Mutating a nanobody against a Hyphomicrobiales nucleotidyltransferase

Target, a nucleotidyltransferase from Hyphomicrobiales: MIDREEIILSLRRLQPRLRERGISRLAIFGSRARGNPRPDSDLDVLVDIKPETKFSLIDLVGISHIIGDELGLSANMFMRRSLEPGLANTIRPEIIEVFND

Starting nanobody, numbered sequentially: QVQLVETGGGLVQAGGSLRLSCATSGFDFRTYAMGWYRQAPGKERELVASISSSGYTYYADSVKGRFTISRDNAKNTISLEMNSLKPDDTAVYYCNIFGPFLRGYDNWGQGTQVTVSS

In silico complex, binder last:
Amino acid sequence: MIDREEIILSLRRLQPRLRERGISRLAIFGSRARGNPRPDSDLDVLVDIKPETKFSLIDLVGISHIIGDELGLSANMFMRRSLEPGLANTIRPEIIEVFND
Amino acid sequence: QVQLVETGGGLVQAGGSLRLSCATSGFDFRTYAMGWYRQAPGKERELVASISSSGYTYYADSVKGRFTISRDNAKNTISLEMNSLKPDDTAVYYCNIFGPFLRGYDNWGQGTQVTVSS
């Protein structure tokens, strides 16, 4: 099972490809960030988009596919700008920043 | 050169099931993500489901839990298993390459009609 450190390193290696697609900031949360995942746990991913980038559902789904194919994990994608306040408060203690422009 | 042939549509009662298939040719199928789309009369074409080259999936909320996308790299096909069909699922269903190639890529098949009666 891929561990948390390996996830972080792999996502950092993806940074140039993700930045090309409009991602300015990426973090993880959830069980894989906490270090207590099940083998079938998804990876919860939180992203920020560059201000001037046209970004749609198709683009977000595309990012999830890149992450899935490269890490071998299903990715649940969340946009920071659209994050429901209750969820934002819940995940704050466990957020791990992977890269930030 | 790229060809996409959708089959498996038909008339079905609400609650029924259908399995759609998409035969592809003219490109290196196994390296692309693929998607199923649908278009109801008077509406824009919408993404229903997609599957990455390695098999990671996405489903629109309206079909999650009812539809299953799959791919067969040996046959260069994708499929959509549709269960618990509703009248709102009535549309022409299309397959295509998913991702950046879709933007500016305007090669759609004829689609296959799915009609769900109450």
């Amino acid at each position: 099972m891929i561990d948390r450190e390996e996830i972080i390193l792999s996502l950092r290696r993806l940074q140039p490809r993700l930045r090309e697609r409009g991602i300015s900031r990426l973090a993880i949360f959830g069980s894989r960030a906490r270090g207590n995942p099940r083998p079938d746990s998804d990876l919860d991913v939180l992203v920020d988009i560059k201000p001037e980038t046209k970004f749609s559902l198709i683009d977000l789904v595309g990012i999830s596919h890149i992450i899935g194919d490269e890490l071998g994990l299903s990715a649940n994608m969340f946009m920071r700008r659209s994050l429901e306040p209750g969820l934002a408060n819940t995940i704050r203690p466990e957020i791990i920043e992977v890269f930030n422009d | 050169q790229v060809q996409l042939v959708e089959t498996g549509g038909g008339l079905v009662q609400a609650g029924g099931s259908l399995r759609l298939s998409c035969a592809t040719s003219g490109f290196d199928f196994r390296t692309y993500a693929m998607g199923w789309y649908r278009q109801a009369p008077g509406k824009e074409r919408e993404l229903v489901a997609s599957i990455s080259s390695s098999g990671y999936t996405y489903y629109a909320d309206s079909v999650k839990g009812r539809f299953t996308i799959s791919r067969d790299n040996a046959k260069n096909t994708i499929s959509l298993e549709m269960n618990s069909l509703k009248p709102d699922d009535t549309a022409v269903y299309y397959c295509n390459i998913f991702g950046p190639f879709l933007r500016g890529y305007d090669n759609w098949g004829q689609g296959t009609q799915v009609t769900v009666s109450s």

All structures and binding outcomes here are predictions from computed models, not measurements.

1. What does Tyr56Ser/Phe98Ser do to the starting nanobody, our reference? In CDR2, Tyr56 lies across target Gly68, Asp69 and Gly72 to Ser74, hydrogen bonding to His65, Gly72 and Leu73. In CDR3, Phe98 contacts target Ile58, Val61, Gly62 and His65. Prediction: affinity falls sharply. No reliable binding mode emerges, probably because serines cannot cover the surface the rings did.

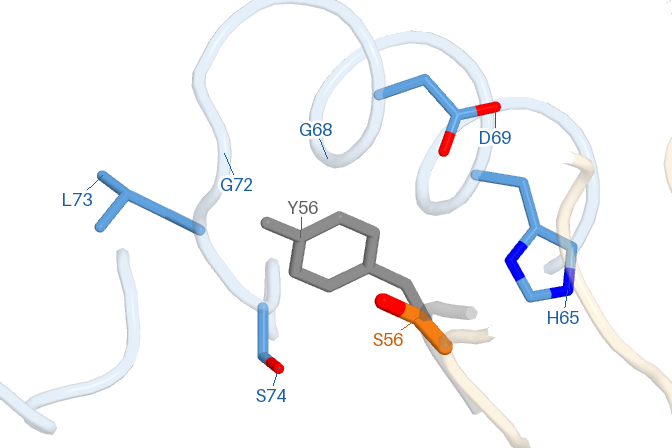
Tyr56Ser near target His65, Gly68 and Ser74, with the old side chain gray, the new one orange and target residues blue. These views use one predicted model apiece and draw its polar contacts as dashes; the text follows the consensus of the predictions, so the two can differ.

2. How does Tyr56Gln fare, putting a flexible amide on the same target patch? Prediction: the modelled interaction gets weaker. Gln56 touches target Gly68 and hydrogen bonds to Ser74, while binder Ser54 loses part of its hold on target Asp69. A polar contact seems a poor substitute for a broad ring.

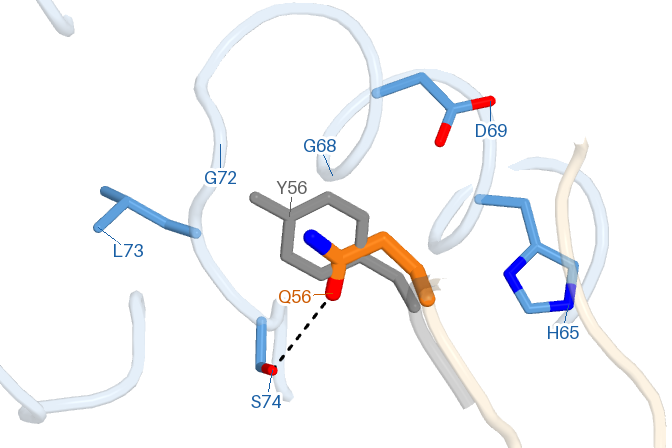
Tyr56Gln beside target Gly68 and Ser74.

3. What about Ala33Ser/Tyr56Phe? Ala33, in CDR1, grazes target His65, and Tyr56 gives up its hydroxyl. Prediction: the pair is advantageous and becomes the reference. Ser33 still only brushes His65. Phe56 makes no hydrogen bonds but covers target Gly68 and Gly72 to Ser74, and binder Ser53 gains a backbone hydrogen bond to target Asp69. The hydroxyl looks dispensable, though neither mutation can be credited alone.

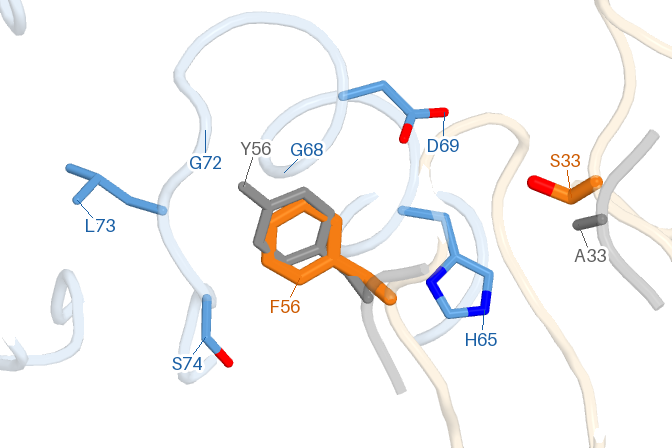
Ala33Ser/Tyr56Phe with target His65, Gly68 and Gly72 to Ser74.

4. What follows from Phe56Tyr/Pro100Tyr? Phe56 covers the target's Gly68 patch, and CDR3's Pro100 rests against target Arg21, Asp59 and Gly62. Prediction: the pair is neutral, so the reference stays. Tyr56 regains hydrogen bonds to target His65 and Gly72, but Tyr100 touches only Arg21. Binder Ser53 loses its backbone bond and Phe101 its Arg21 contact, so gains and losses may cancel.

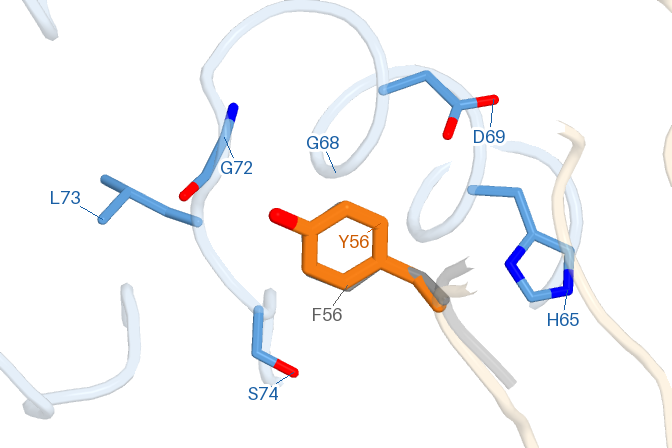
Phe56Tyr near target His65 and Gly72.

5. How does Ser52Arg/Thr57Phe change things in CDR2? Ser52 sits against target His65 and hydrogen bonds to Asp69, while Thr57 hardly reaches His65. Prediction: the pair is severely damaging. The model finds no convincing placement. Arginine could pair with aspartate in principle, but may be too long for this space, and Phe57 could also contribute.

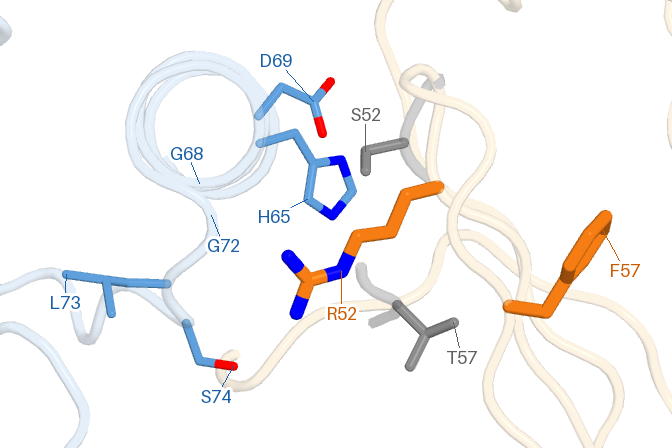
Ser52Arg/Thr57Phe near target His65 and Asp69.

6. Where does Ser53Ala/Tyr58Arg lead? Ser53 hydrogen bonds to target Asp69 through backbone and side chain, and Tyr58, also in CDR2, leans on target Val61. Prediction: affinity drops steeply. The complex is no longer modelled with confidence. Losing a hydroxyl beside the aspartate and placing a charge beside the valine are both plausible causes.

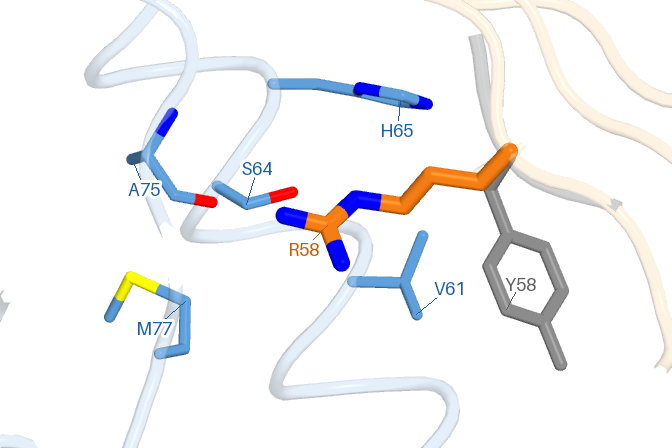
Tyr58Arg overlaid on the reference pose, near target Val61 and His65.

7. What is the effect of Phe101Trp, at a CDR3 position that touches target Arg21? Prediction: it is tolerated, with little change, and the reference is kept. Trp101 makes no lasting target contact, while binder Phe56 picks up a backbone hydrogen bond to target His65. The original Arg21 contact seems to matter little in this design.

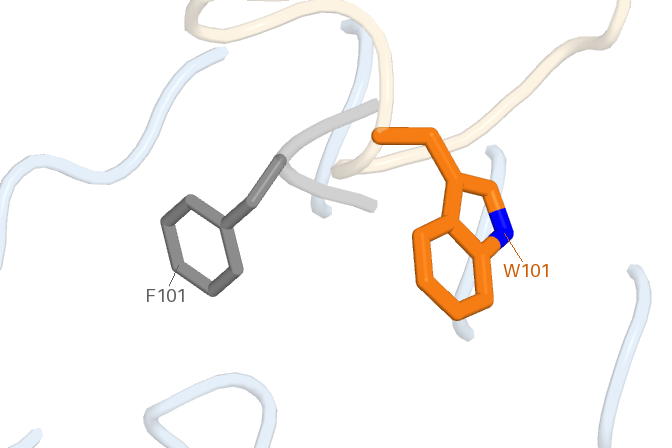
Phe101Trp, with the old binder overlaid on the new pose and no target residue near enough to draw.

8. What happens with Ser52Asn/Tyr58Thr? Ser52 engages target His65 and Asp69, and Tyr58 covers target Val61. Prediction: the modelled interaction gets much weaker. No dependable pose results. Asparagine can hydrogen bond but is larger than serine, and threonine may fall short of the valine, so either could be responsible.

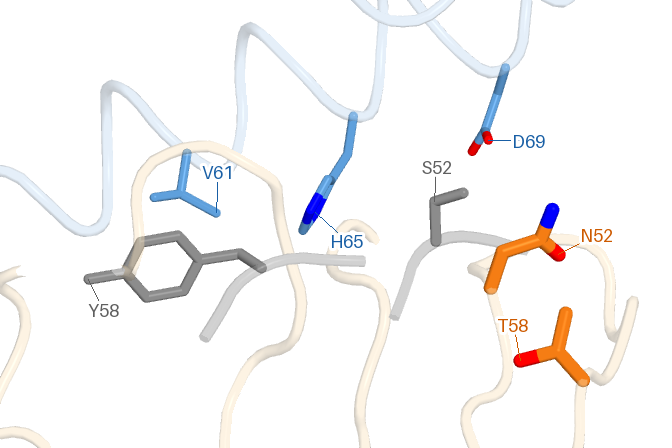
Ser52Asn/Tyr58Thr with target Val61, His65 and Asp69.

9. How does Met34Leu/Phe98Ile compare? Met34, in CDR1, has no persistent target contact, whereas Phe98 meets target Ile58, Val61, Gly62 and His65. Prediction: the pair is beneficial and is carried forward. Leu34 stays off the target, and Ile98 only skims Ile58 and Gly62. Binder Ser33 now presses on target His65, and framework Leu47 on target Val61. A smaller residue 98 may let these neighbours settle closer, but Leu34 could also help from within the fold.

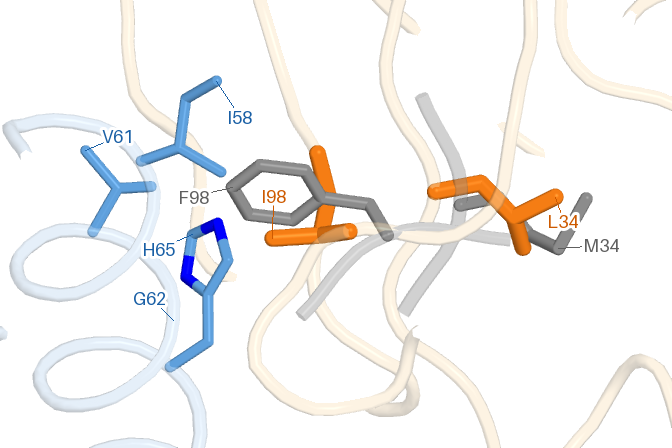
Met34Leu/Phe98Ile with target Ile58, Val61, Gly62 and His65.

10. What does Ser53Ala/Tyr58Arg do in this new reference, where Ser53 still bonds to target Asp69 and Tyr58 still touches target Val61? Prediction: it is again strongly deleterious. The nanobody has no well-defined position, suggesting that it still depends on at least one of those contacts.

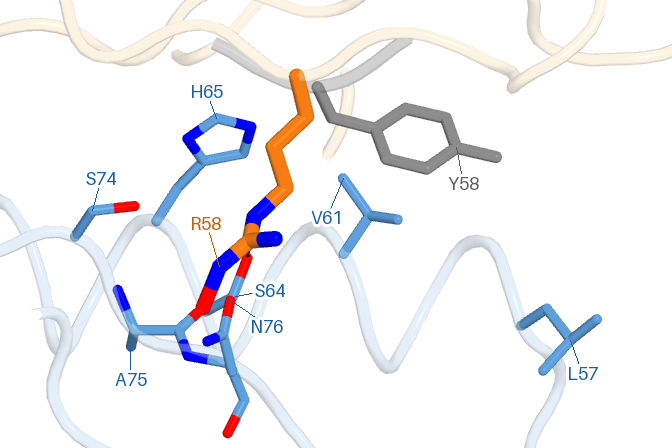
Tyr58Arg near target Leu57, Val61 and His65.

11. What about Phe56Ser alone, replacing the ring that lies over target Gly68 and Gly72 to Ser74? Prediction: affinity falls a long way. No credible complex is found. Glycines leave the target backbone exposed, a surface that a flat ring can probably cover and a small serine cannot.

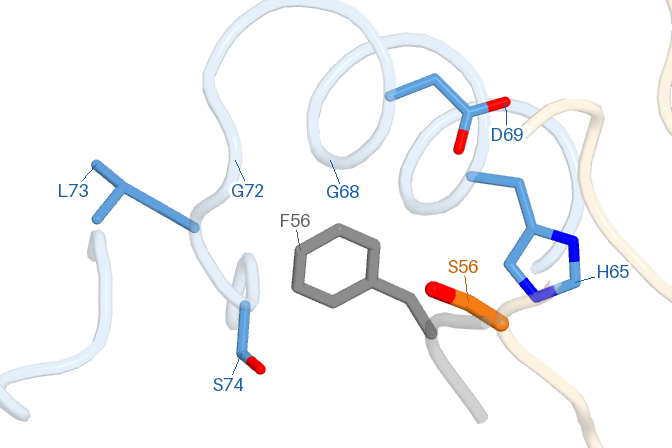
Phe56Ser beside target Gly68 and Gly72 to Ser74.

12. How does Phe56Trp, a larger ring on the same patch, fare? Prediction: it is damaging. Trp56 keeps the same target neighbours, adds Asp69 and hydrogen bonds to the Gly68 backbone. These contacts do not explain the decline, though the bulkier ring may fit less comfortably.

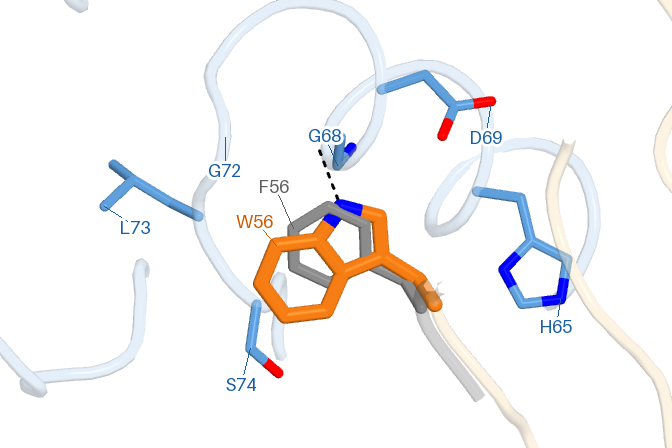
Phe56Trp with target Gly68, Asp69 and Gly72 to Ser74.

13. What comes of Ser52Arg/Gly99Asn? Ser52 contacts target His65 and Asp69, while Gly99 in CDR3 has no regular partner on the target. Prediction: the modelled interaction weakens greatly. The binding mode becomes uncertain. Arg52 also appeared in variant 5, which points to crowding there without clearing Asn99.

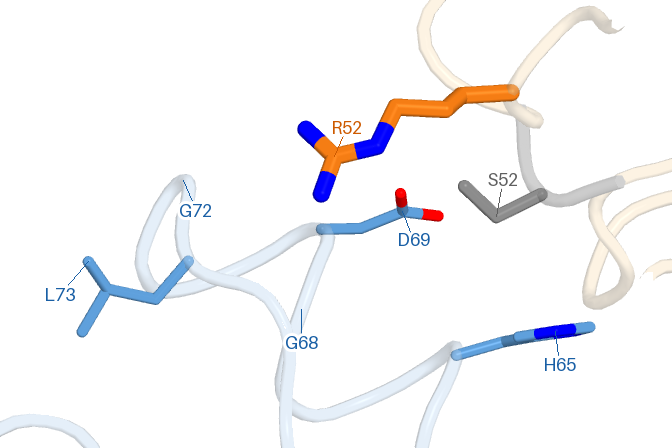
Ser52Arg near target His65 and Asp69.

14. What does Gly99Ser do on its own, adding a small side chain where glycine makes no stable contact? Prediction: affinity rises, and this variant becomes the reference. Ser99 makes no stable contact either, but binder Pro100 now reaches target Ile63 and Ile66, and Phe101 reaches target Arg17. Serine is less flexible than glycine and may favour a loop shape that brings these neighbours to the target.

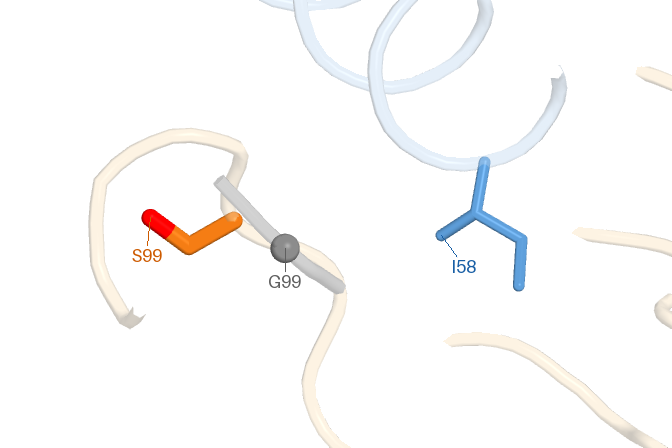
Gly99Ser near target Ile58.

15. How does Ser50Thr/Tyr58Leu play out? Ser50, in CDR2, hydrogen bonds to target His65, and Tyr58 rests on target Val61. Prediction: the pair is highly deleterious. No trustworthy pose is obtained. Threonine keeps a hydroxyl and leucine is hydrophobic, so the problem may be shape at either position.

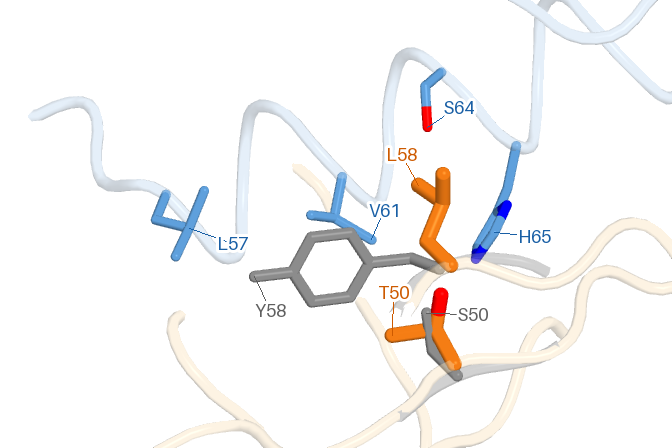
Ser50Thr/Tyr58Leu overlaid on the reference pose, near target Val61 and His65.

16. What is the result of Ser50Leu alone, at the hydrogen bond to target His65? Prediction: affinity drops sharply. The model cannot settle on a complex. Leucine removes the hydroxyl and adds bulk where the histidine probably needs a small polar partner.

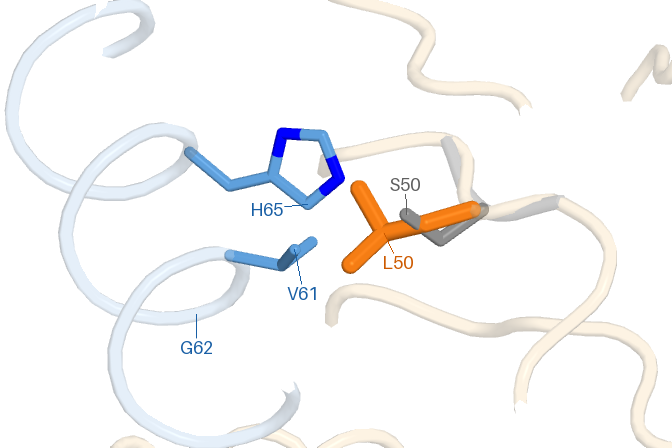
Ser50Leu overlaid on the reference pose, near target Val61, Gly62 and His65.

17. What about Ser33Val/Phe56Tyr? Ser33 sits against target His65, and Phe56 covers the target's Gly68 patch. Prediction: the pair is very damaging. Confidence in the pose is lost. Tyr56 was accommodated in earlier designs, so suspicion falls on branched Val33 crowding the histidine, although it is not tested alone.

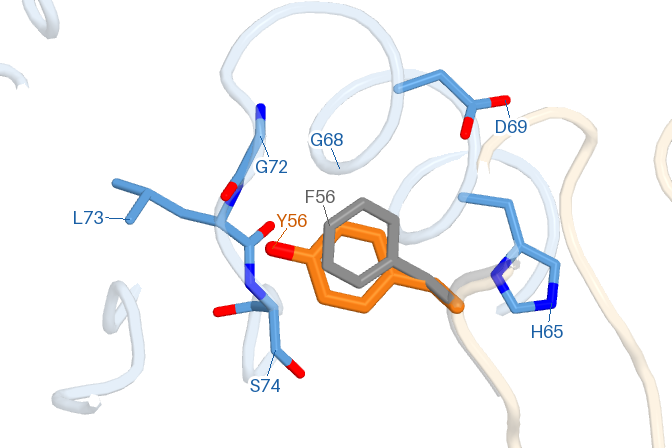
Phe56Tyr overlaid on the reference pose, near target Gly68 and Gly72 to Ser74.

18. How does Phe56Ile compare with the ring over target Gly68 and Gly72 to Ser74? Prediction: the modelled interaction gets weaker. Ile56 reaches only Gly68 and Ser74, though binder Phe101 gains a contact with target Glu20. Hydrophobicity alone seems insufficient without the ring's flat breadth.

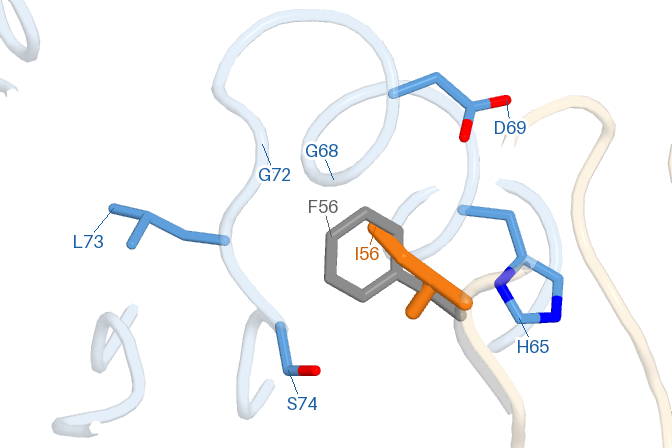
Phe56Ile beside target Gly68 and Ser74.

The best design is variant 14, carrying Ala33Ser/Met34Leu/Tyr56Phe/Phe98Ile/Gly99Ser. It has a confidently modelled interface and is predicted to bind far better than the starting nanobody.

Its sequence: QVQLVETGGGLVQAGGSLRLSCATSGFDFRTYSLGWYRQAPGKERELVASISSSGFTYYADSVKGRFTISRDNAKNTISLEMNSLKPDDTAVYYCNIISPFLRGYDNWGQGTQVTVSS

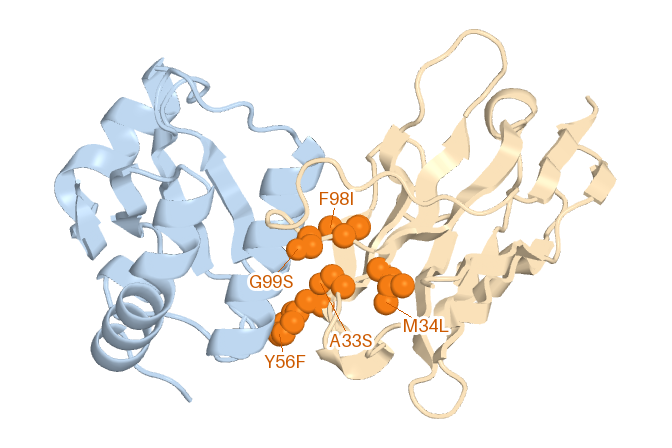
The whole final complex, with the target pale blue, the binder pale orange and side chains that differ from the start as orange spheres.

What does this target want from a binder? The predictions favour small polar residues along its helix at His65 and Asp69. Binder Ser33, Ser50 and Ser52 surround the histidine, while Ser52, Ser53 and Ser54 hydrogen bond to the aspartate. Beside them, the target's Gly68 and Gly72 to Ser74 suit a single flat ring at binder position 56, with phenylalanine in the best design.

Hydrophobic contacts complete the modelled interface. Binder Tyr37, Leu47 and Tyr58 cover target Ile58 and Val61, while Pro100 and Phe101 together reach target Arg17, Arg21, Gly62, Ile63 and Ile66. The predictions also favour Ser99 and the Leu34/Ile98 pair, which seem to act through their neighbours.

They argue against bulk near target His65 and Asp69, and against small, non-aromatic or oversized residues at binder position 56. Binder Tyr58 is safest kept, since every variant replacing it is predicted to bind far worse, although each also changes a serine at the interface.